Our target was a PAAT family amino acid ABC transporter substrate-binding protein from Azospirillaceae: MVIDHLHAPFATAWCRLAASLLVSLMFWPTALAATPPSSVTVMSVEAMPLSSSNPDRPGLTLEMTREAARRAGITPQFAFIPWRRAQEQVATGRDLLITPLARTPEREDRYRWIAPLYRVERTLATLDRPVDSLADALAERRTILVGAGTAQEQLLRSAGYPPELILCVKVGEREIDLLVSGRAQAWLNSSPETIWRWQQAKRPEPLLLGRPIQSDDVYLACSRDCSGALIESFSQAIREMRADGSMDRLLLRYEGGY

We started from this 83-residue minibinder: MLSEEEYRRLIREALRNYRGLEIRSIVPLDGGILAVVVTDPDGEYSYFVIFRFDSRGRLKLVILRKMEDDEAERKISRVREAQ

The two are predicted to dock like this:
Amino acid sequence: MVIDHLHAPFATAWCRLAASLLVSLMFWPTALAATPPSSVTVMSVEAMPLSSSNPDRPGLTLEMTREAARRAGITPQFAFIPWRRAQEQVATGRDLLITPLARTPEREDRYRWIAPLYRVERTLATLDRPVDSLADALAERRTILVGAGTAQEQLLRSAGYPPELILCVKVGEREIDLLVSGRAQAWLNSSPETIWRWQQAKRPEPLLLGRPIQSDDVYLACSRDCSGALIESFSQAIREMRADGSMDRLLLRYEGGY
Amino acid sequence: MLSEEEYRRLIREALRNYRGLEIRSIVPLDGGILAVVVTDPDGEYSYFVIFRFDSRGRLKLVILRKMEDDEAERKISRVREAQ
Repeated sequence: MVIDHLHAPFATAWCRLAASLLVSLMFWPTALAATPPSSVTVMSVEAMPLSSSNPDRPGLTLEMTREAARRAGITPQFAFIPWRRAQEQVATGRDLLITPLARTPEREDRYRWIAPLYRVERTLATLDRPVDSLADALAERRTILVGAGTAQEQLLRSAGYPPELILCVKVGEREIDLLVSGRAQAWLNSSPETIWRWQQAKRPEPLLLGRPIQSDDVYLACSRDCSGALIESFSQAIREMRADGSMDRLLLRYEGGY
Repeated sequence: MLSEEEYRRLIREALRNYRGLEIRSIVPLDGGILAVVVTDPDGEYSYFVIFRFDSRGRLKLVILRKMEDDEAERKISRVREAQ
């Protein structure tokens, strides 16, 4: 005599009740510390149109970074200290972000590179005629003004430009005054920043830009000692922003010029 | 609002020290700003130029940027789209 006792329904019902309770508990609001995670320091520089401490117009790269942070559930704390010092603090620190940082061979091993944000062109800016190359500038023995700690400073020095013809100064302060006064006869800089700053300065002289002599990708980067979770959270947010057109909309807002 | 012919006259006056340039594109912007592409047919290059009106209604050259023809046309098109 074979007795069939197929009572799977009772065990299934009990499992479903337990699953329902677990799902209900998962929706219960809890005071989860750092979920999603905490704040992060973002080191930056006064370099409009890419970046600014003005919260109403923080610049292209900081708007991109702020939106990425929002998607990641991370509160960004923007800090503006002298650019060379910001780079050293991020490189030797832990879990510090920095933007807009050009990715160069000299910097490759000093940072964790999260994502490219923008491609910048480097140009010589002058008051007399467009200058298309460092060789053309050197033929006239032009003193070239460059921002301290910038990719264009590295470019200028690695090209072997005479050190006595390099005027290196703190980013975002006296560059226009030094060009106008004739202390320098060319300004090597990112062309978007050069154009924006010249328009704001309302100088009576026209500014002349030669052809680009270098192009670089500027990145959101992290300390060399950076948590994988921080890197992945921002990398994923930026990938999502590219996929849904948010990056392109930010770019268009800034490409109207000034 | 100025006509294209009036803009062309003012631009040629403002660029009199840069003879031989041909006006390709004109985009009026807010705040008395004018974005212009000019080309040098002999030099095989273009300039992306920013002007500002002064208090007397003349155009003042602010920025003249040398670039490739295609780059200049792409840049002025993006400026127009942003309006």

The site centred on the target strand from L207 to L209, which paired with binder strand 4 through backbone hydrogen bonds. Beside it lay a target helix bearing I195, W198 and Q199 and loops bearing D132 and R211, while binder helix 2 reached L252 and E255. As we go, residues numbered above 100 are the target's, and the rest are the binder's.

Structures and effects on binding were all computed rather than measured, with each verdict reflecting a model's assessment of the interface. Every round mutated the best design so far, the incumbent, and was compared with it.

Round one tried L61F+K66W, and the predicted effect was strongly negative. K66 had formed a salt bridge with the target's D132. Tryptophan kept the backbone hydrogen bond to L209 but offered no charge to pair. F61 met Q199 instead of P206, the pose shifted, and R78 lost its salt bridge to E255. Either mutation could have contributed.

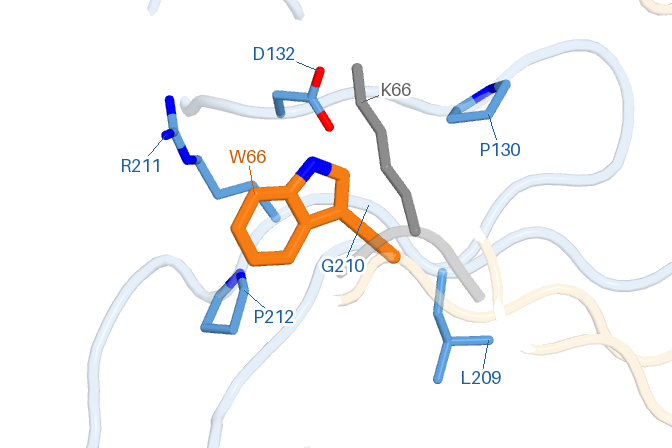
K66W near D132, L209 and R211, with the old side chain gray, the new one orange and target residues blue. The close-ups each come from a single predicted structure, whose polar contacts are dashed; the discussion ignores those that don't recur across predictions.

In round two, I63G+A82I came out far behind in the prediction. I63 had rested against I195, W198 and Q199, whereas A82 only grazed L252 and G256. The variant could not be placed reliably. Glycine removes side-chain packing and loosens a strand, making it the likelier culprit, though it was not tested alone.

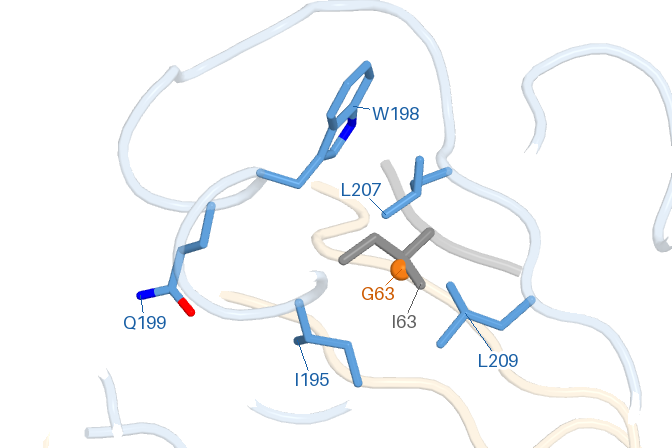
I63G beside target residues I195, W198 and Q199.

Round three, K66E+R78E, was predicted to weaken binding greatly. Both original side chains had paired with target acids, D132 and E255 respectively. Reversing their charges plausibly turned attraction into repulsion, but no dependable pose emerged to confirm it.

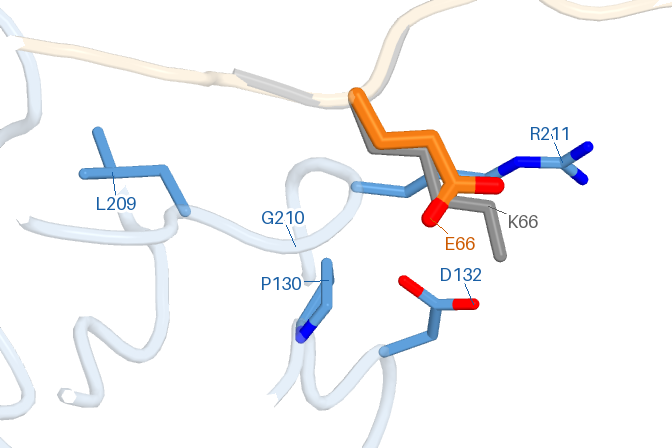
K66E laid onto the earlier design's pose, near P130, D132 and R211.

With E44K+I50N+E81P in round four, predicted binding was essentially unchanged. Position 44 had no stable contact either way, and position 50 only skimmed the target. Proline gave up the contact between E81 and L252, which suggested that it was dispensable here. The starting design stayed.

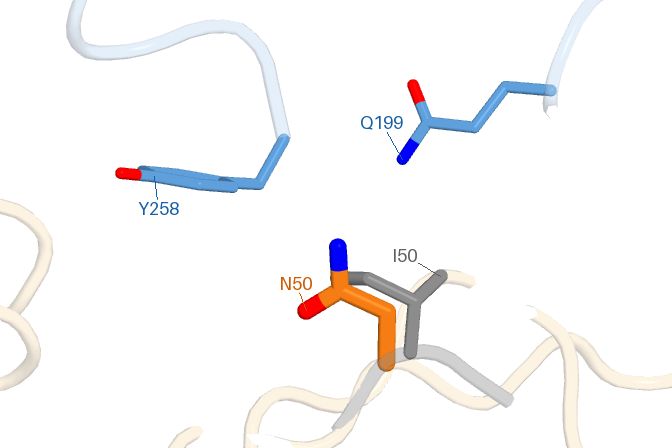
I50N beside target residues Q199 and Y258.

Round five brought V62L+E68D, and the modelled interaction got stronger. L62 kept the backbone pairing with L207 but lost a hydrogen bond to W198, and the shorter acid at 68 let go of R211. I63 also parted from W198, and E81 from L252. These losses did not explain the gain, but both mutations entered the incumbent.

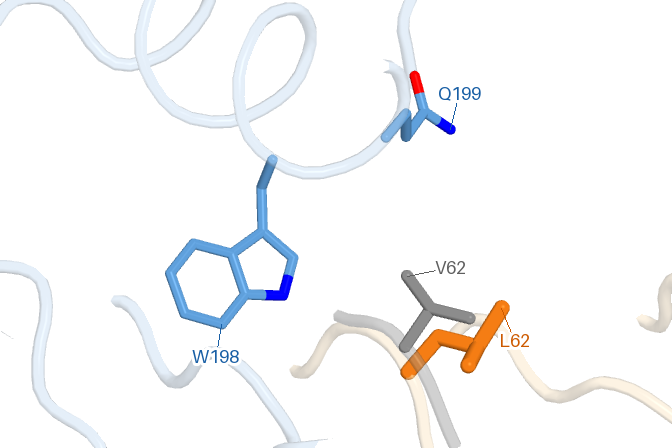
V62L with target residues W198 and Q199.

For I50Y+I63N, in round six, predicted binding was reduced. Tyrosine at 50 lay against Y258, as the incumbent's isoleucine had. Asparagine at 63 touched L207 but abandoned I195 and Q199. A polar amide probably suited this largely hydrophobic patch less well, although the pair left that unproven.

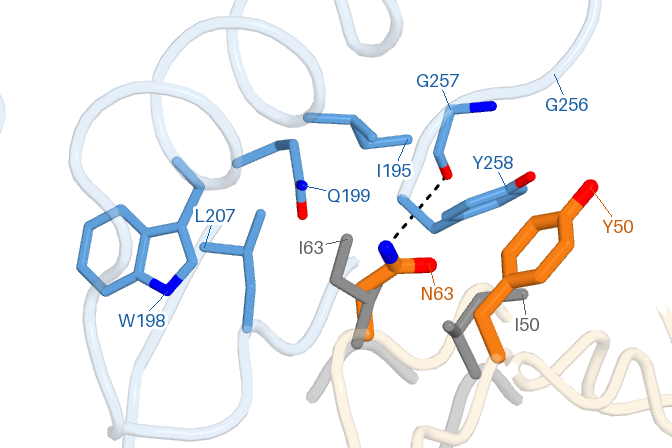
I63N and I50Y among I195, Q199, L207 and Y258.

Round seven's F48M+R78I came out about level in the prediction and was not kept. Both residues at 48 merely brushed Y258. Isoleucine at 78 exchanged the E255 salt bridge for packing against that same glutamate, and A82 picked up G256. The new packing may have offset the lost charge pair.

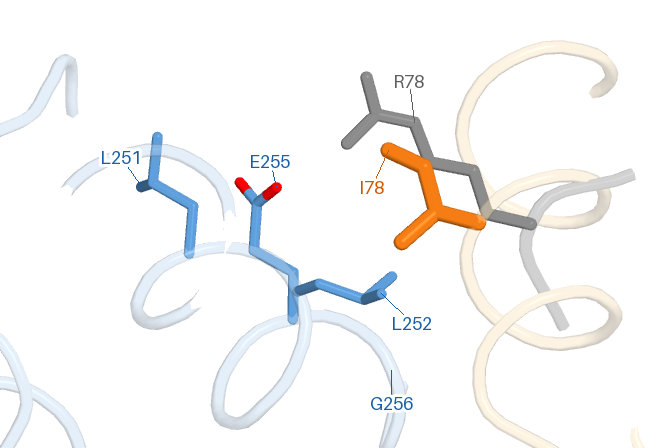
R78I near L251, L252, E255 and G256.

In round eight, E44Q+I50V+K66N sharply reduced predicted binding. N66 still hydrogen bonded to D132, and to R211 too, but a neutral amide cannot form a salt bridge. The smaller V50 lost Y258, while Q44 hardly reached R211. Both the missing charge and the missing packing were plausible causes.

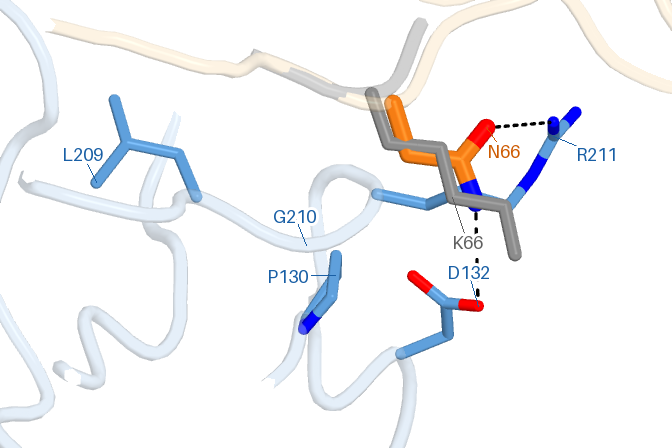
K66N with D132, L209, G210 and R211.

Round nine tested L61I+R65K, and the predicted effect was roughly neutral, leaving the incumbent in place. I61 preserved the contact with P206. K65 stayed against L209 and formed a salt bridge with E121, but gave up arginine's contacts with S191 and I195, possibly an even trade.

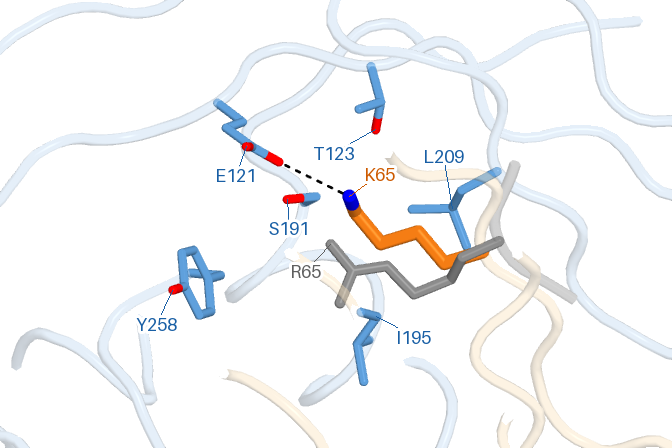
R65K among E121, S191, I195 and L209.

E44G+R65A, in round ten, was predicted to strengthen binding. Position 44 again made no lasting contact. Alanine at 65 retained only L209, giving up S191 and I195, while nearby I63 traded Q199 for W198 and L207, and E81 regained L252. Removing a long side chain may have let the strand settle more snugly, though the glycine could also have mattered. Both mutations were carried forward.

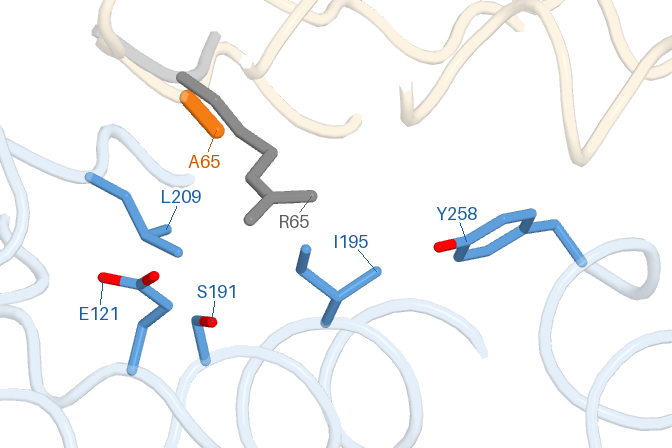
R65A among E121, S191, I195 and L209.

In round eleven, L61V+K75Y+A82F made the modelled interaction much weaker. V61 still met P206, and position 75 switched its hydrogen bond from Y258 to S191. Phenylalanine at 82 spread beyond L252 onto R253, G256 and G257, yet I63 lost L207. Perhaps the added bulk on helix 2 disturbed how the strand sat, but the contacts gave no clear answer.

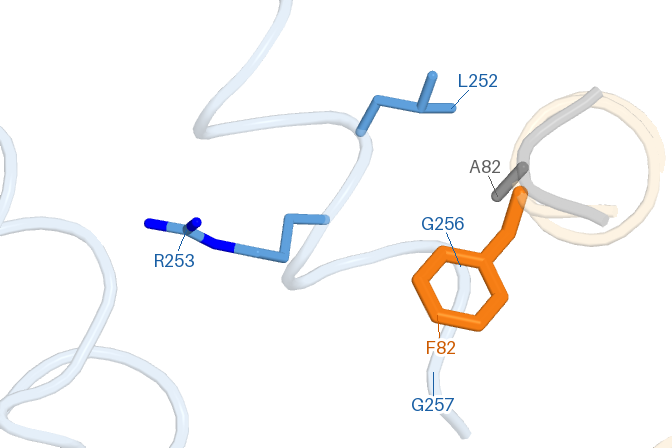
A82F beside L252, R253, G256 and G257.

Round twelve's K66Q+V79N had a large negative predicted effect. Glutamine kept the backbone bond to L209 and lost the D132 salt bridge. Asparagine at 79 left Y258, as did the binder's L29 and I50. Fresh contacts elsewhere apparently could not make up for disrupting both a charge pair and a hydrophobic cluster.

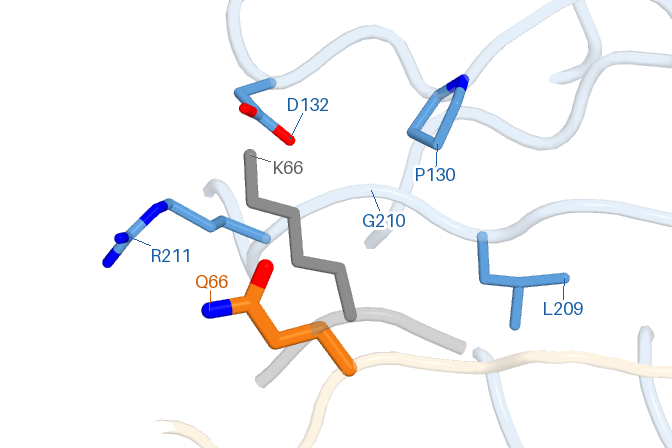
K66Q near D132, L209 and R211.

Round thirteen, R52G+L62Y, came out behind in the prediction. Glycine removed a positive charge from beside the target's K202, which might have helped, but it also tends to destabilize strands. Y62 held its backbone pairing, while I63 lost its packing with L207 and L64 its packing with L208. Either mutation might have unsettled the sheet.

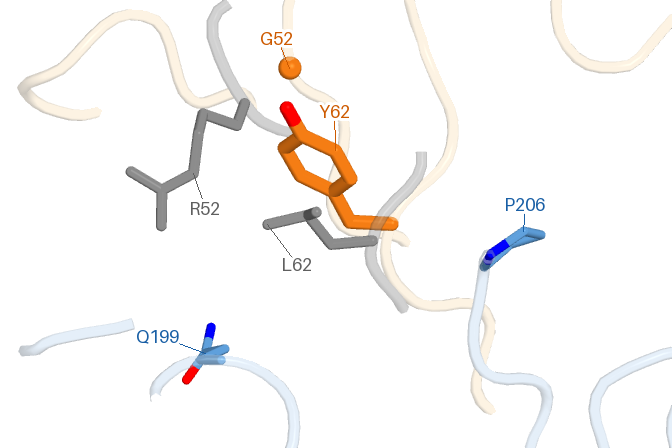
L62Y and R52G, with target residues Q199 and P206.

With D42E+R52E+K60I in round fourteen, predicted binding was improved. Glutamate at 52 turned the like-charge encounter with K202 into a salt bridge. I60 only skirted K202, R203 and P204, but it removed another positive charge near that basic loop, and position 42 stayed off the target. Better charge matching was a reasonable explanation, with possible help from new contacts, including I33 on Y258 and Y47 on P130. All three mutations joined the incumbent.

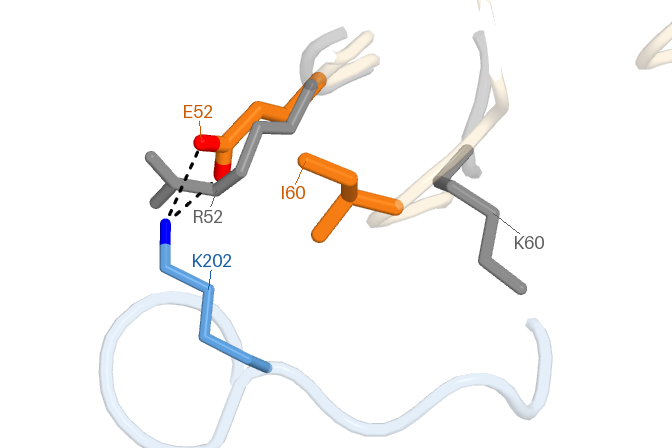
K60I and R52E near K202, with the old binder laid onto the new pose.

In round fifteen, L29Y+L62K+L64M was predicted to weaken binding. The backbone pairing survived, and K62 added a hydrogen bond to the backbone of R203. However, tyrosine at 29 only grazed Y258, where leucine had packed, I33 lost that ring too, and the bridge from E52 to K202 disappeared. Those losses may have outweighed the new bonding.

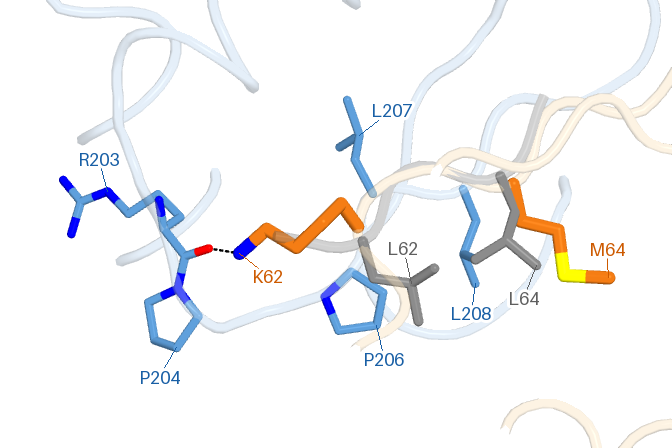
L62K and L64M near R203, P206, L207 and L208.

Round sixteen paired I33V+K66Q, and predicted binding fell steeply. The shorter V33 no longer reached Y258. Q66 retained P130 and the backbone bond to L209 but lost D132, G210 and R211. Every replacement of K66 had thus accompanied a large predicted loss, pointing to its salt bridge, although another mutation was always present.

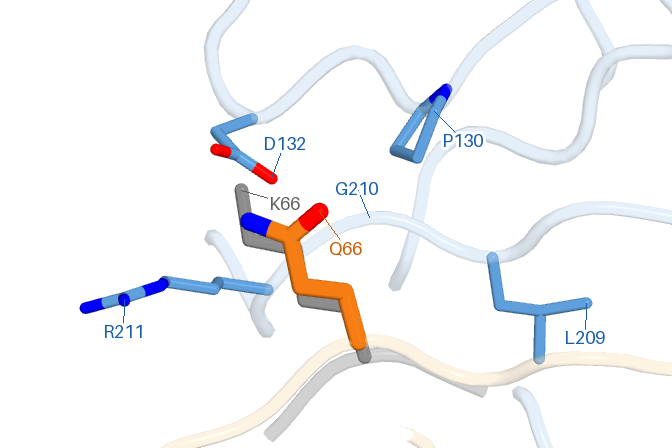
K66Q with P130, D132, G210 and R211.

The best design was therefore the incumbent from round fourteen, which carried D42E+E44G+R52E+K60I+V62L+R65A+E68D. It came out far ahead of the start in the prediction, with a confidently modelled interface: MLSEEEYRRLIREALRNYRGLEIRSIVPLDGGILAVVVTDPEGGYSYFVIFEFDSRGRLILLILAKMDDDEAERKISRVREAQ

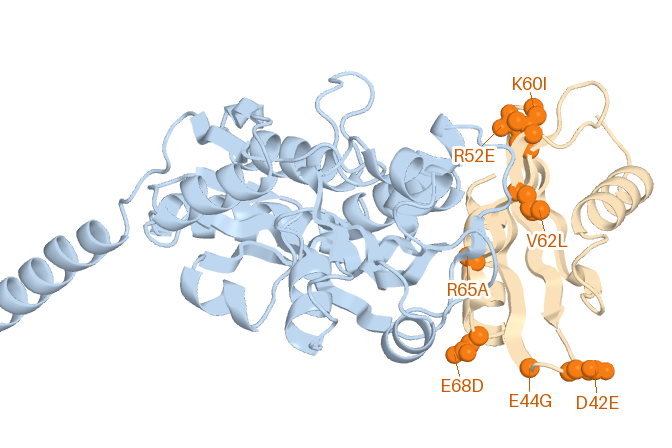
The final complex, with the target pale blue, the binder pale orange and side chains that differ from the start as orange spheres.

So what did this target want? The predictions favored a binder strand whose backbone at 62, 64 and 66 paired with L207 and L209. Along it, they favored leucine at 62 beside P206, a hydrophobic isoleucine at 63 against I195, W198 and L207, a small alanine at 65, and, most consistently, lysine at 66 facing D132. Around it, the preferred design had an acid at 52 opposite K202 and nonpolar side chains at 29, 33, 48 and 50 around Y258. R78 paired with E255, although isoleucine appeared tolerable there.

Because mutations always came in groups, the warnings remain inferences. The predictions argued against removing the positive charge at 66, placing glycine or a polar residue at 63, thinning the packing around Y258, and crowding helix 2 with aromatic rings at 75 and 82.